Scientist: The target is a serine hydrolase domain-containing protein from Coemansia.

Target sequence: MSSKLRVLCLHGYTQTAQKFRERTGPFRRSLKNDLDFCFITAPHAATEFDSGNAWWNRVPDSDPRRIWAEVQVSLDLISRVLREEGPFDGILGFSQGAGMAAIAMAMLPEMRMGFAILVAGFMPDMKEFTSSIERSRISVPALVVVGEKDEIVPAIRGKLLAQEAFTQGRALSAV

Starting minibinder: MVKFEVFEDDDGYVVYVELDDDDEEANKEALRLAKNAVSKIKPSRVNKAIKAFLEFLEEDGFDALFDDDDDDLFR

Structure prediction before any mutation:
């Protein structure tokens, strides 16, 4: 049994596995004795920008069914990674990748994970996901971190992720 | 404004932390409270990893994950 926890890492909109690995260098070095990291690149080219990849694309007039179809491709990719590269002990997601991590934990039966770290994330609004969460919230240890003044992903959207997607147990403290 | 919350049940917990680049003292206090709360939960390798990530945020900050050139383009 490995002494390190294995963590699947999901990048943000327009990023890639390589870029996210580079941006997390200081974090990875700090935790090299505790965690092993696996970075994957989302399957879709980002359509609003000329570089990088996306777990789904949302453009004006997007049909929700088309958006969910792109999410399903991303779920299929993650499912394959879990089978071929697993087992994993946890998942780390940034921005859109944090949303995708929540979707994967709610939707994939083989996602039997012990924890999530979700940074600058938001509550996904796809009905397939929100219906799943209404029936059964994600019940694993989770850390949700947002920037109070983050103009790209306002803190309230990440707060909703923590409050609505994950288990709401007994409060230990609030400040 | 709430900067920190923790919820716990049988199989999980959620630690929510809200960081403010303009108030390093508040960030340190929120992260200290979060680490203390995790320490009161049943010890595990997962809790060690969560605490290590909180320590990383304390030392290197939330913005280490962002690309300064691309911040306006990310969602």
């Amino acid at each position: 049994m490995s002494s390190k926890l294995r963590v699947l890492c999901l990048h943000g909109y327009t990023q890639t596995a390589q870029k996210f690995r580079e941006r997390t260098g200081p974090f990875r070095r700090s935790l090299k004795n505790d965690l092993d990291f696996c970075f994957i690149t989302a399957p879709h080219a980002a359509t609003e920008f000329d570089s990088g990849n996306a777990w789904w694309n949302r453009v004006p007039d997007s049909d929700p069914r088309r958006i969910w179809a792109e999410v399903q491709v991303s779920l299929d990719l993650i499912s394959r990674v879990l089978r071929e590269e697993g087992p994993f002990d946890g998942i780390l997601g940034f921005s859109q990748g944090a949303g995708m991590a929540a979707i994967a934990m709610a939707m994939l039966p083989e996602m039997r994970m012990g924890f999530a770290i979700l940074v600058a994330g938001f509550m996904p609004d796809m009905k397939e996901f929100t219906s799943s969460i209404e029936r059964s919230r994600i019940s694993v240890p989770a850390l949700v971190v947002v920037g109070e003044k983050d103009e790209i992903v306002p803190a309230i959207r990440g707060k909703l992720l923590a409050q609505e997607a994950f288990t709401q147990g007994r409060a230990l403290s609030a400040v | 404004m709430v900067k920190f919350e923790v919820f716990e049940d049988d199989d999980g917990y959620v630690v929510y932390v809200e960081l403010d680049d303009d108030d390093e003292e508040a960030n340190k206090e929120a992260l200290r409270l979060a680490k203390n709360a995790v320490s009161k939960i049943k010890p595990s390798r997962v809790n060690k990893a969560i605490k290590a990530f909180l320590e990383f945020l304390e030392e290197d900050g939330f913005d280490a994950l962002f690309d300064d050139d691309d911040d306006d383009l990310f969602r």

Every structure and outcome here is computed rather than measured.

What does Val17Lys+Leu54Phe do to affinity?

Colleague: It sharply reduces predicted affinity, so the starting design remains our template. Binder Val17 pairs its backbone with target Val144 and Val146, and binder Leu54 rests on target Leu143. The candidate cannot be placed reliably. Charge or bulk may disrupt this region, but neither swap is tested alone.

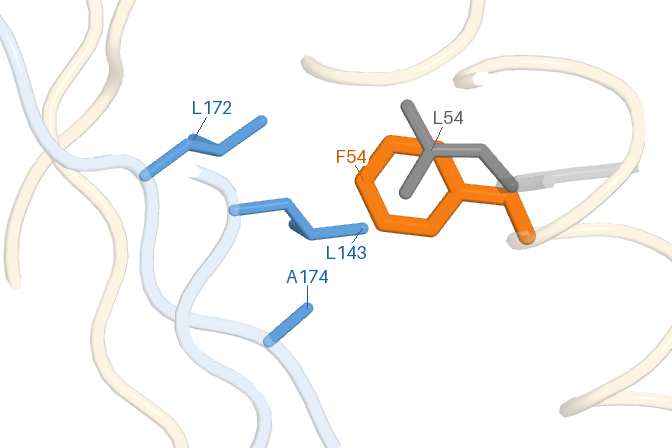
Leu54Phe near target Leu143, Leu172 and Ala174, with the old side chain gray, the new one orange and target residues blue. The close-ups each come from a single predicted structure, whose polar contacts are dashed; a bond that most other predictions lack is treated as absent in the text.

Scientist: Is Asp22Gln+Phe74Trp a help, a hindrance or neither?

Colleague: Neither, by prediction. Binder loop position 22 loses its salt bridge to target Lys149. In the binder's tail, Phe74 makes only glancing contact, whereas Trp74 hydrogen-bonds to target Ser95 and lies against Asp150, Ile152 and Val153. Gain and loss may cancel.

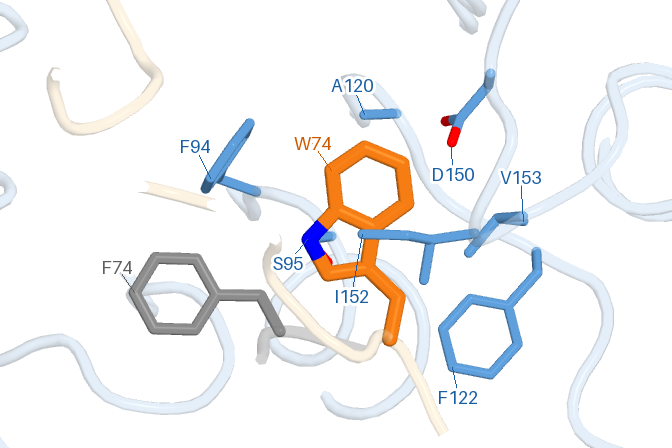
Phe74Trp near target Ser95, Asp150, Ile152 and Val153, with the old binder laid onto the new pose.

Scientist: What is the net effect of Glu8Tyr+Ala52Arg+Ala64Asn+Leu73Met?

Colleague: Essentially none on computed binding. Binder Tyr8 keeps the contact with target Leu172, and binder Asn64 stays peripheral. Arg52, in the binder's second helix, adds bonds to target Ser30 and Asp34, while binder Met73 reaches target Phe49 and Ile152. Lost backbone bonds to target Val175 may offset these additions.

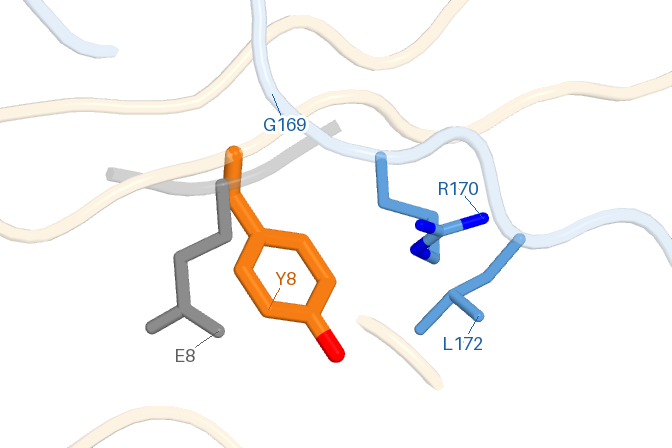
Glu8Tyr near target Gly169, Arg170 and Leu172.

Scientist: How does Val17Tyr+Ala37Met+Phe53Leu+Leu57Tyr affect affinity?

Colleague: It is predicted to fall steeply. Binder Tyr17 keeps the backbone pairing, Tyr57 still meets target Val145, and binder Met37 gains target Leu172. Binder Phe53 sits against target Phe27, Ile117, Val119 and Leu143, and the smaller leucine loses Val119. Underfilling that hydrophobic patch is one possible cause, crowding by the other swaps another.

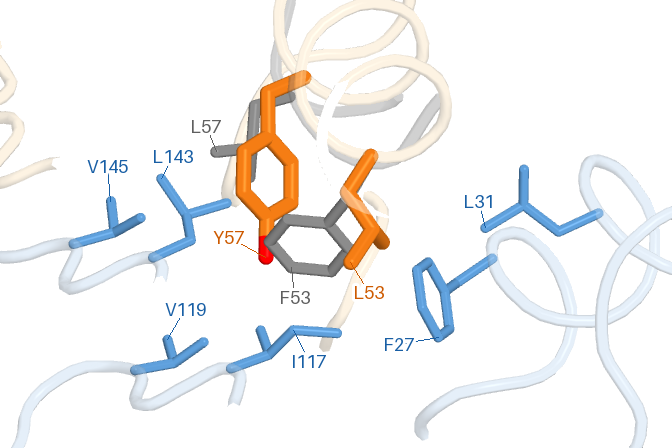
Phe53Leu+Leu57Tyr near target Phe27, Val119, Leu143 and Val145.

Scientist: Your verdict on Val6Glu+Val15Phe?

Colleague: Neither help nor hindrance in the model. In the binder's first strand, position 6 loses its backbone bonds to target Leu172 and Ser173. In the second, position 15 gives up packing against target Leu143 but stays paired with Ala142 and Val144. The first strand's exact pairing seems dispensable.

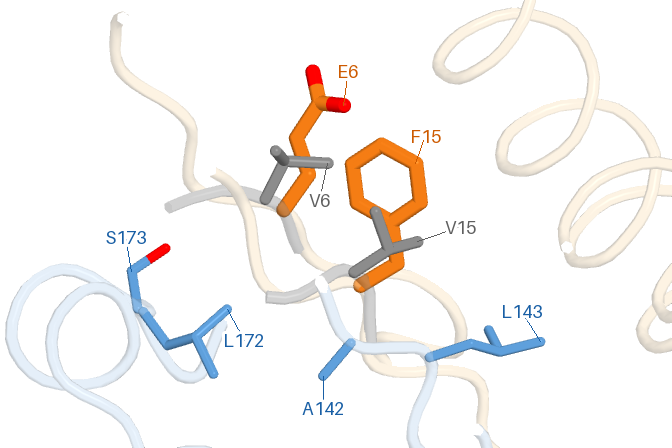
Val6Glu+Val15Phe near target Ala142, Leu143, Leu172 and Ser173.

Scientist: Where does Ala37Asn+Phe53Lys leave binding overall?

Colleague: At a large predicted loss. Asn37, in the binder's first helix, merely grazes target Leu172, where alanine had no steady contact. Binder Lys53 loses target Val119 and brings a charge among Phe27, Ile117 and Leu143. The cost of burying that charge is the likelier explanation.

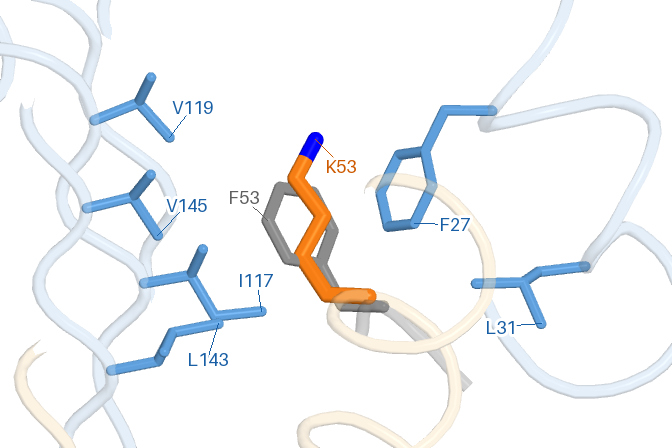
Phe53Lys near target Phe27, Ile117, Val119 and Leu143.

Scientist: What does Phe7Thr+Phe53Tyr do to affinity?

Colleague: It leaves predicted affinity about the same. Binder Thr7 retains target Gly169 and Ala171 and adds Arg170. Binder Tyr53 keeps all of phenylalanine's partners, including target Val119, which suggests that an aromatic ring fills this patch as leucine and lysine do not.

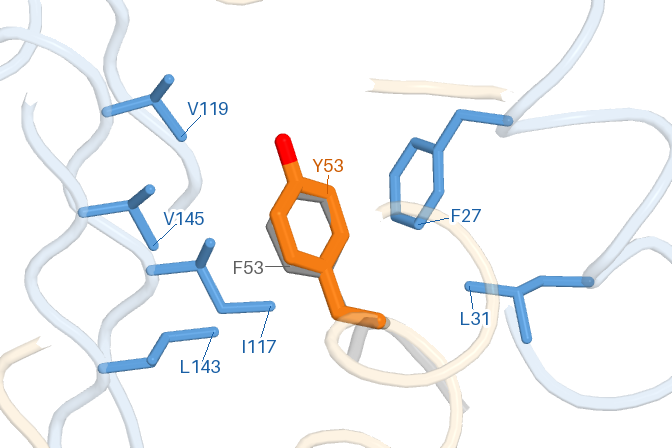
Phe53Tyr near target Phe27, Ile117, Val119 and Leu143.

Scientist: Does Glu5Asp+Ala52Glu help or hinder?

Colleague: Neither, as modelled. Binder position 5 trades contact with target Ala174 for a salt bridge to Lys159. Binder Glu52 touches target Leu31 just as alanine does. Having also accepted arginine, position 52 is probably partly exposed to solvent.

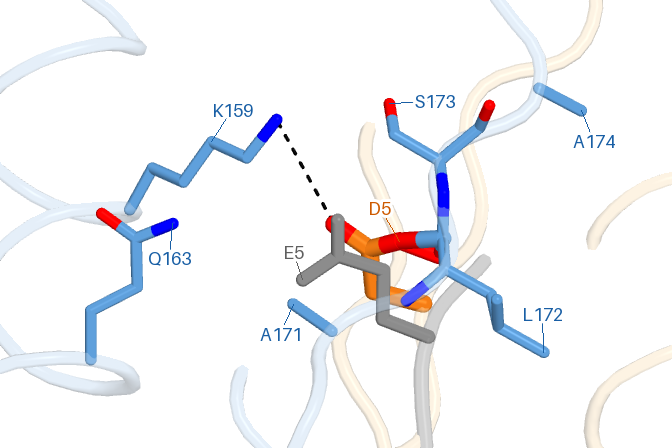
Glu5Asp near target Lys159 and Ala174.

Scientist: What is the net effect of putting Tyr13Phe+Val15Arg+Lys48Glu+Ala52Ile into the template?

Colleague: A large loss in predicted binding, with no trustworthy bound arrangement. In the template, binder Tyr13, Val15 and Ala52 touch target Pro141, Leu143 and Leu31, respectively, and binder Lys48 forms a salt bridge with target Asp34. Arginine could put charge against a hydrophobic strand, and glutamate could repel Asp34, but both are inferences.

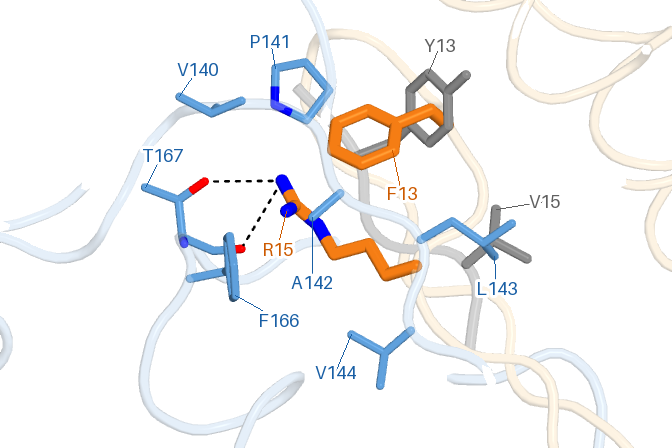
Tyr13Phe+Val15Arg near target Pro141, Ala142, Leu143 and Val144.

Scientist: What happens to affinity with Arg45Leu+Ala49Ile?

Colleague: It is predicted to rise, and this candidate becomes the template. Both swaps lie in the binder's second helix. Leu45 gives up arginine's hydrogen bond to target Ser3 and rests against Leu5 and Asp34. Binder Ala49 scarcely reaches the target, whereas Ile49 meets target Leu31, Leu35 and Phe115, plausibly filling a hydrophobic gap.

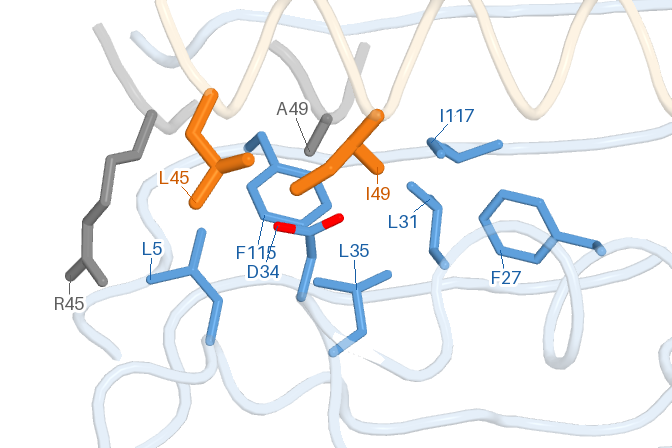
Arg45Leu+Ala49Ile near target Leu5, Leu31, Asp34, Leu35 and Phe115.

Scientist: Your verdict on Asp11Trp+Val14Pro+Asp70Glu+Asp71Tyr?

Colleague: A hindrance to predicted binding. In the binder's loops, Trp11 and Tyr71 firm up contacts with target Pro141 and Ile152, respectively, while binder Glu70 stays marginal. Binder Pro14 keeps valine's partners, but neighbouring Tyr13 loses its backbone bond to target Ala142. Proline suits strands poorly and may distort this one.

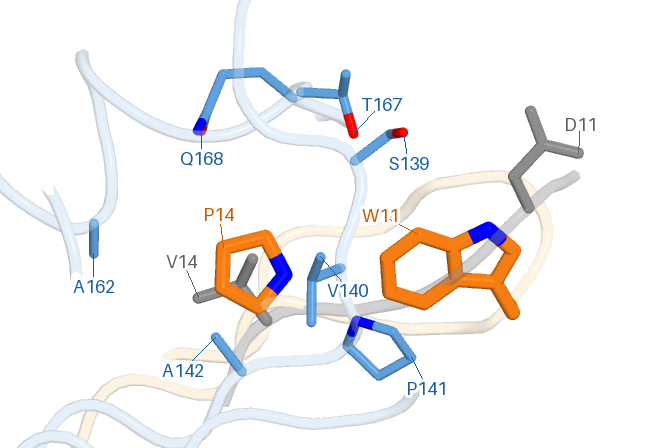
Asp11Trp+Val14Pro near target Pro141, Ala142 and Ala162.

Scientist: What is the net result of Asp9Glu+Leu57Lys?

Colleague: A large computed loss in binding, and the binder's placement becomes uncertain. In the template, binder Asp9 hydrogen-bonds to target Thr167, and binder Leu57 covers target Val145. Charging that hydrophobic contact seems more disruptive than lengthening an acid, though the swaps are not separated.

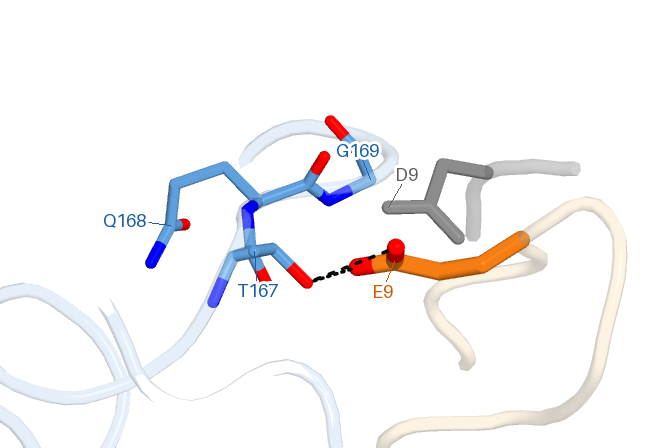
Asp9Glu near target Thr167, Gln168 and Gly169.

Scientist: What does Lys3Arg+Val6Leu+Phe7Tyr+Val46Ile do to affinity?

Colleague: It raises predicted affinity, giving a new template. Binder Arg3 keeps the salt bridge to target Glu148. The first strand's pairing shifts: binder position 6 moves from target Leu172 to Ser173 and Ala174, and binder Glu8 from target Arg170 to Ala171. Binder Tyr7 lies against target Thr167, Arg170, Ala171 and Leu172, while binder Ile46 keeps target Phe115 but loses Pro141. The strand may sit better, but no single swap can take the credit.

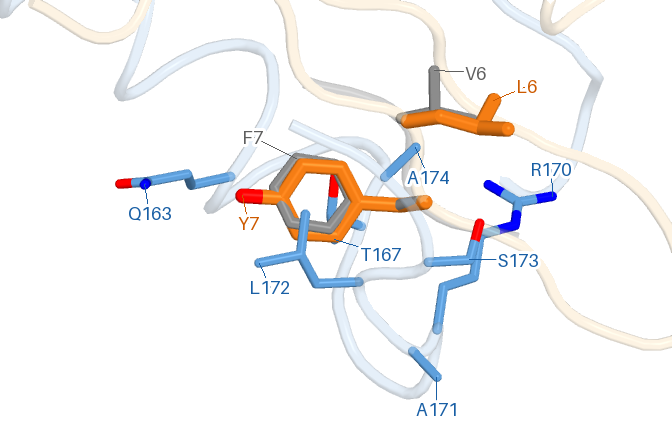
Val6Leu+Phe7Tyr near target Thr167 and Arg170 through Ala174.

Scientist: Is Glu8Lys+Leu45Arg a help or a hindrance?

Colleague: Neither, by prediction, so the template stands. Binder position 8 exchanges hydrogen bonds to target Ala171 and Ser173 for contact with Leu172. Binder Arg45 regains its bond to target Ser3 and keeps Leu5. That hints that binder Ile49 matters more than Leu45 in their joint gain.

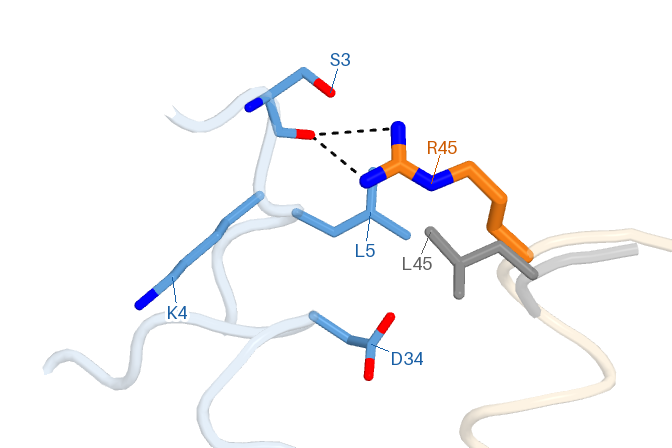
Leu45Arg near target Ser3, Leu5 and Asp34.

Scientist: What is the net effect of Ile46Phe+Ala64Tyr?

Colleague: A large loss in predicted binding. Binder Phe46 keeps target Phe115 and adds Pro141 and Ala142, and binder position 64 goes from brushing target Arg23 to resting on Pro26. Those additions do not explain the loss. Binder Leu6 loses its backbone bond to target Ser173, so the extra bulk may displace the binder.

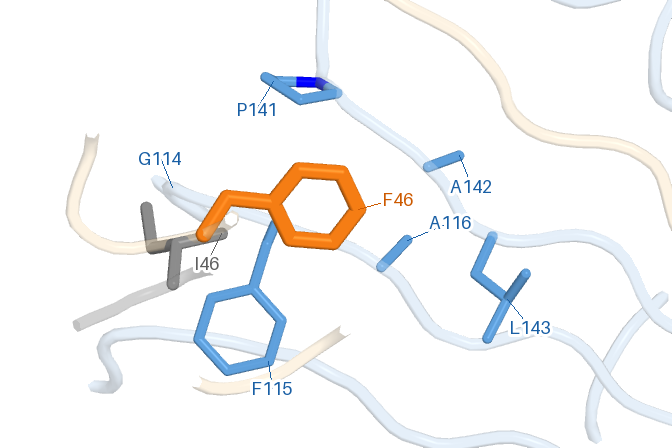
Ile46Phe near target Phe115, Pro141 and Ala142.

Scientist: Which design is best overall?

Colleague: The one carrying Lys3Arg+Val6Leu+Phe7Tyr+Arg45Leu+Val46Ile+Ala49Ile. It is predicted to bind better than the start, with a confidently modelled interface.

Its sequence: MVRFELYEDDDGYVVYVELDDDDEEANKEALRLAKNAVSKIKPSLINKIIKAFLEFLEEDGFDALFDDDDDDLFR

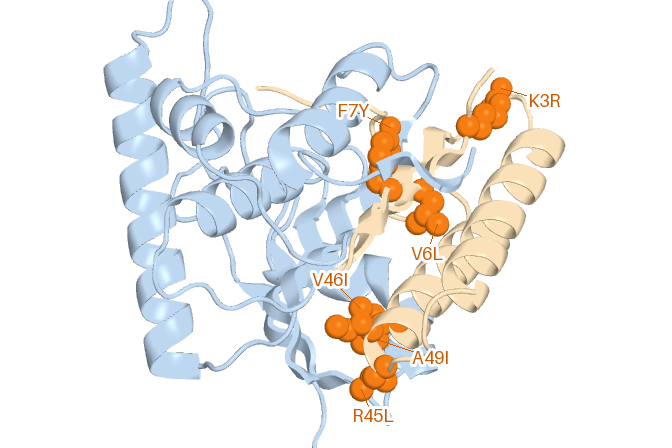
The final complex, with the target pale blue, the binder pale orange and side chains that differ from the start as orange spheres.

Scientist: What does this target want from a binder?

Colleague: The predictions favor strand pairing beside a hydrophobic helix face. Binder residues 13, 15, 17 and 19 pair their backbones along target Ala142 to Glu148, while the first strand pairs more adaptably around target Ala171 to Ala174.

On the binder's helix, they favor an aromatic ring at 53, isoleucine at 49, valine or isoleucine at 46, and keeping the leucines at 54 and 57. Positions 45 and 52 tolerate charge. Binder Phe62, Leu65 and Phe66 cover further hydrophobic surface around target Phe94 and Val119, though no candidate varies them.

Because the swaps come in groups, the cautions are inferences: avoid positive charge at binder positions 15, 17, 53 and 57, proline in the paired strand, and a bulky ring at 46. Extra contacts from the binder's tail bring no predicted gain in these candidates.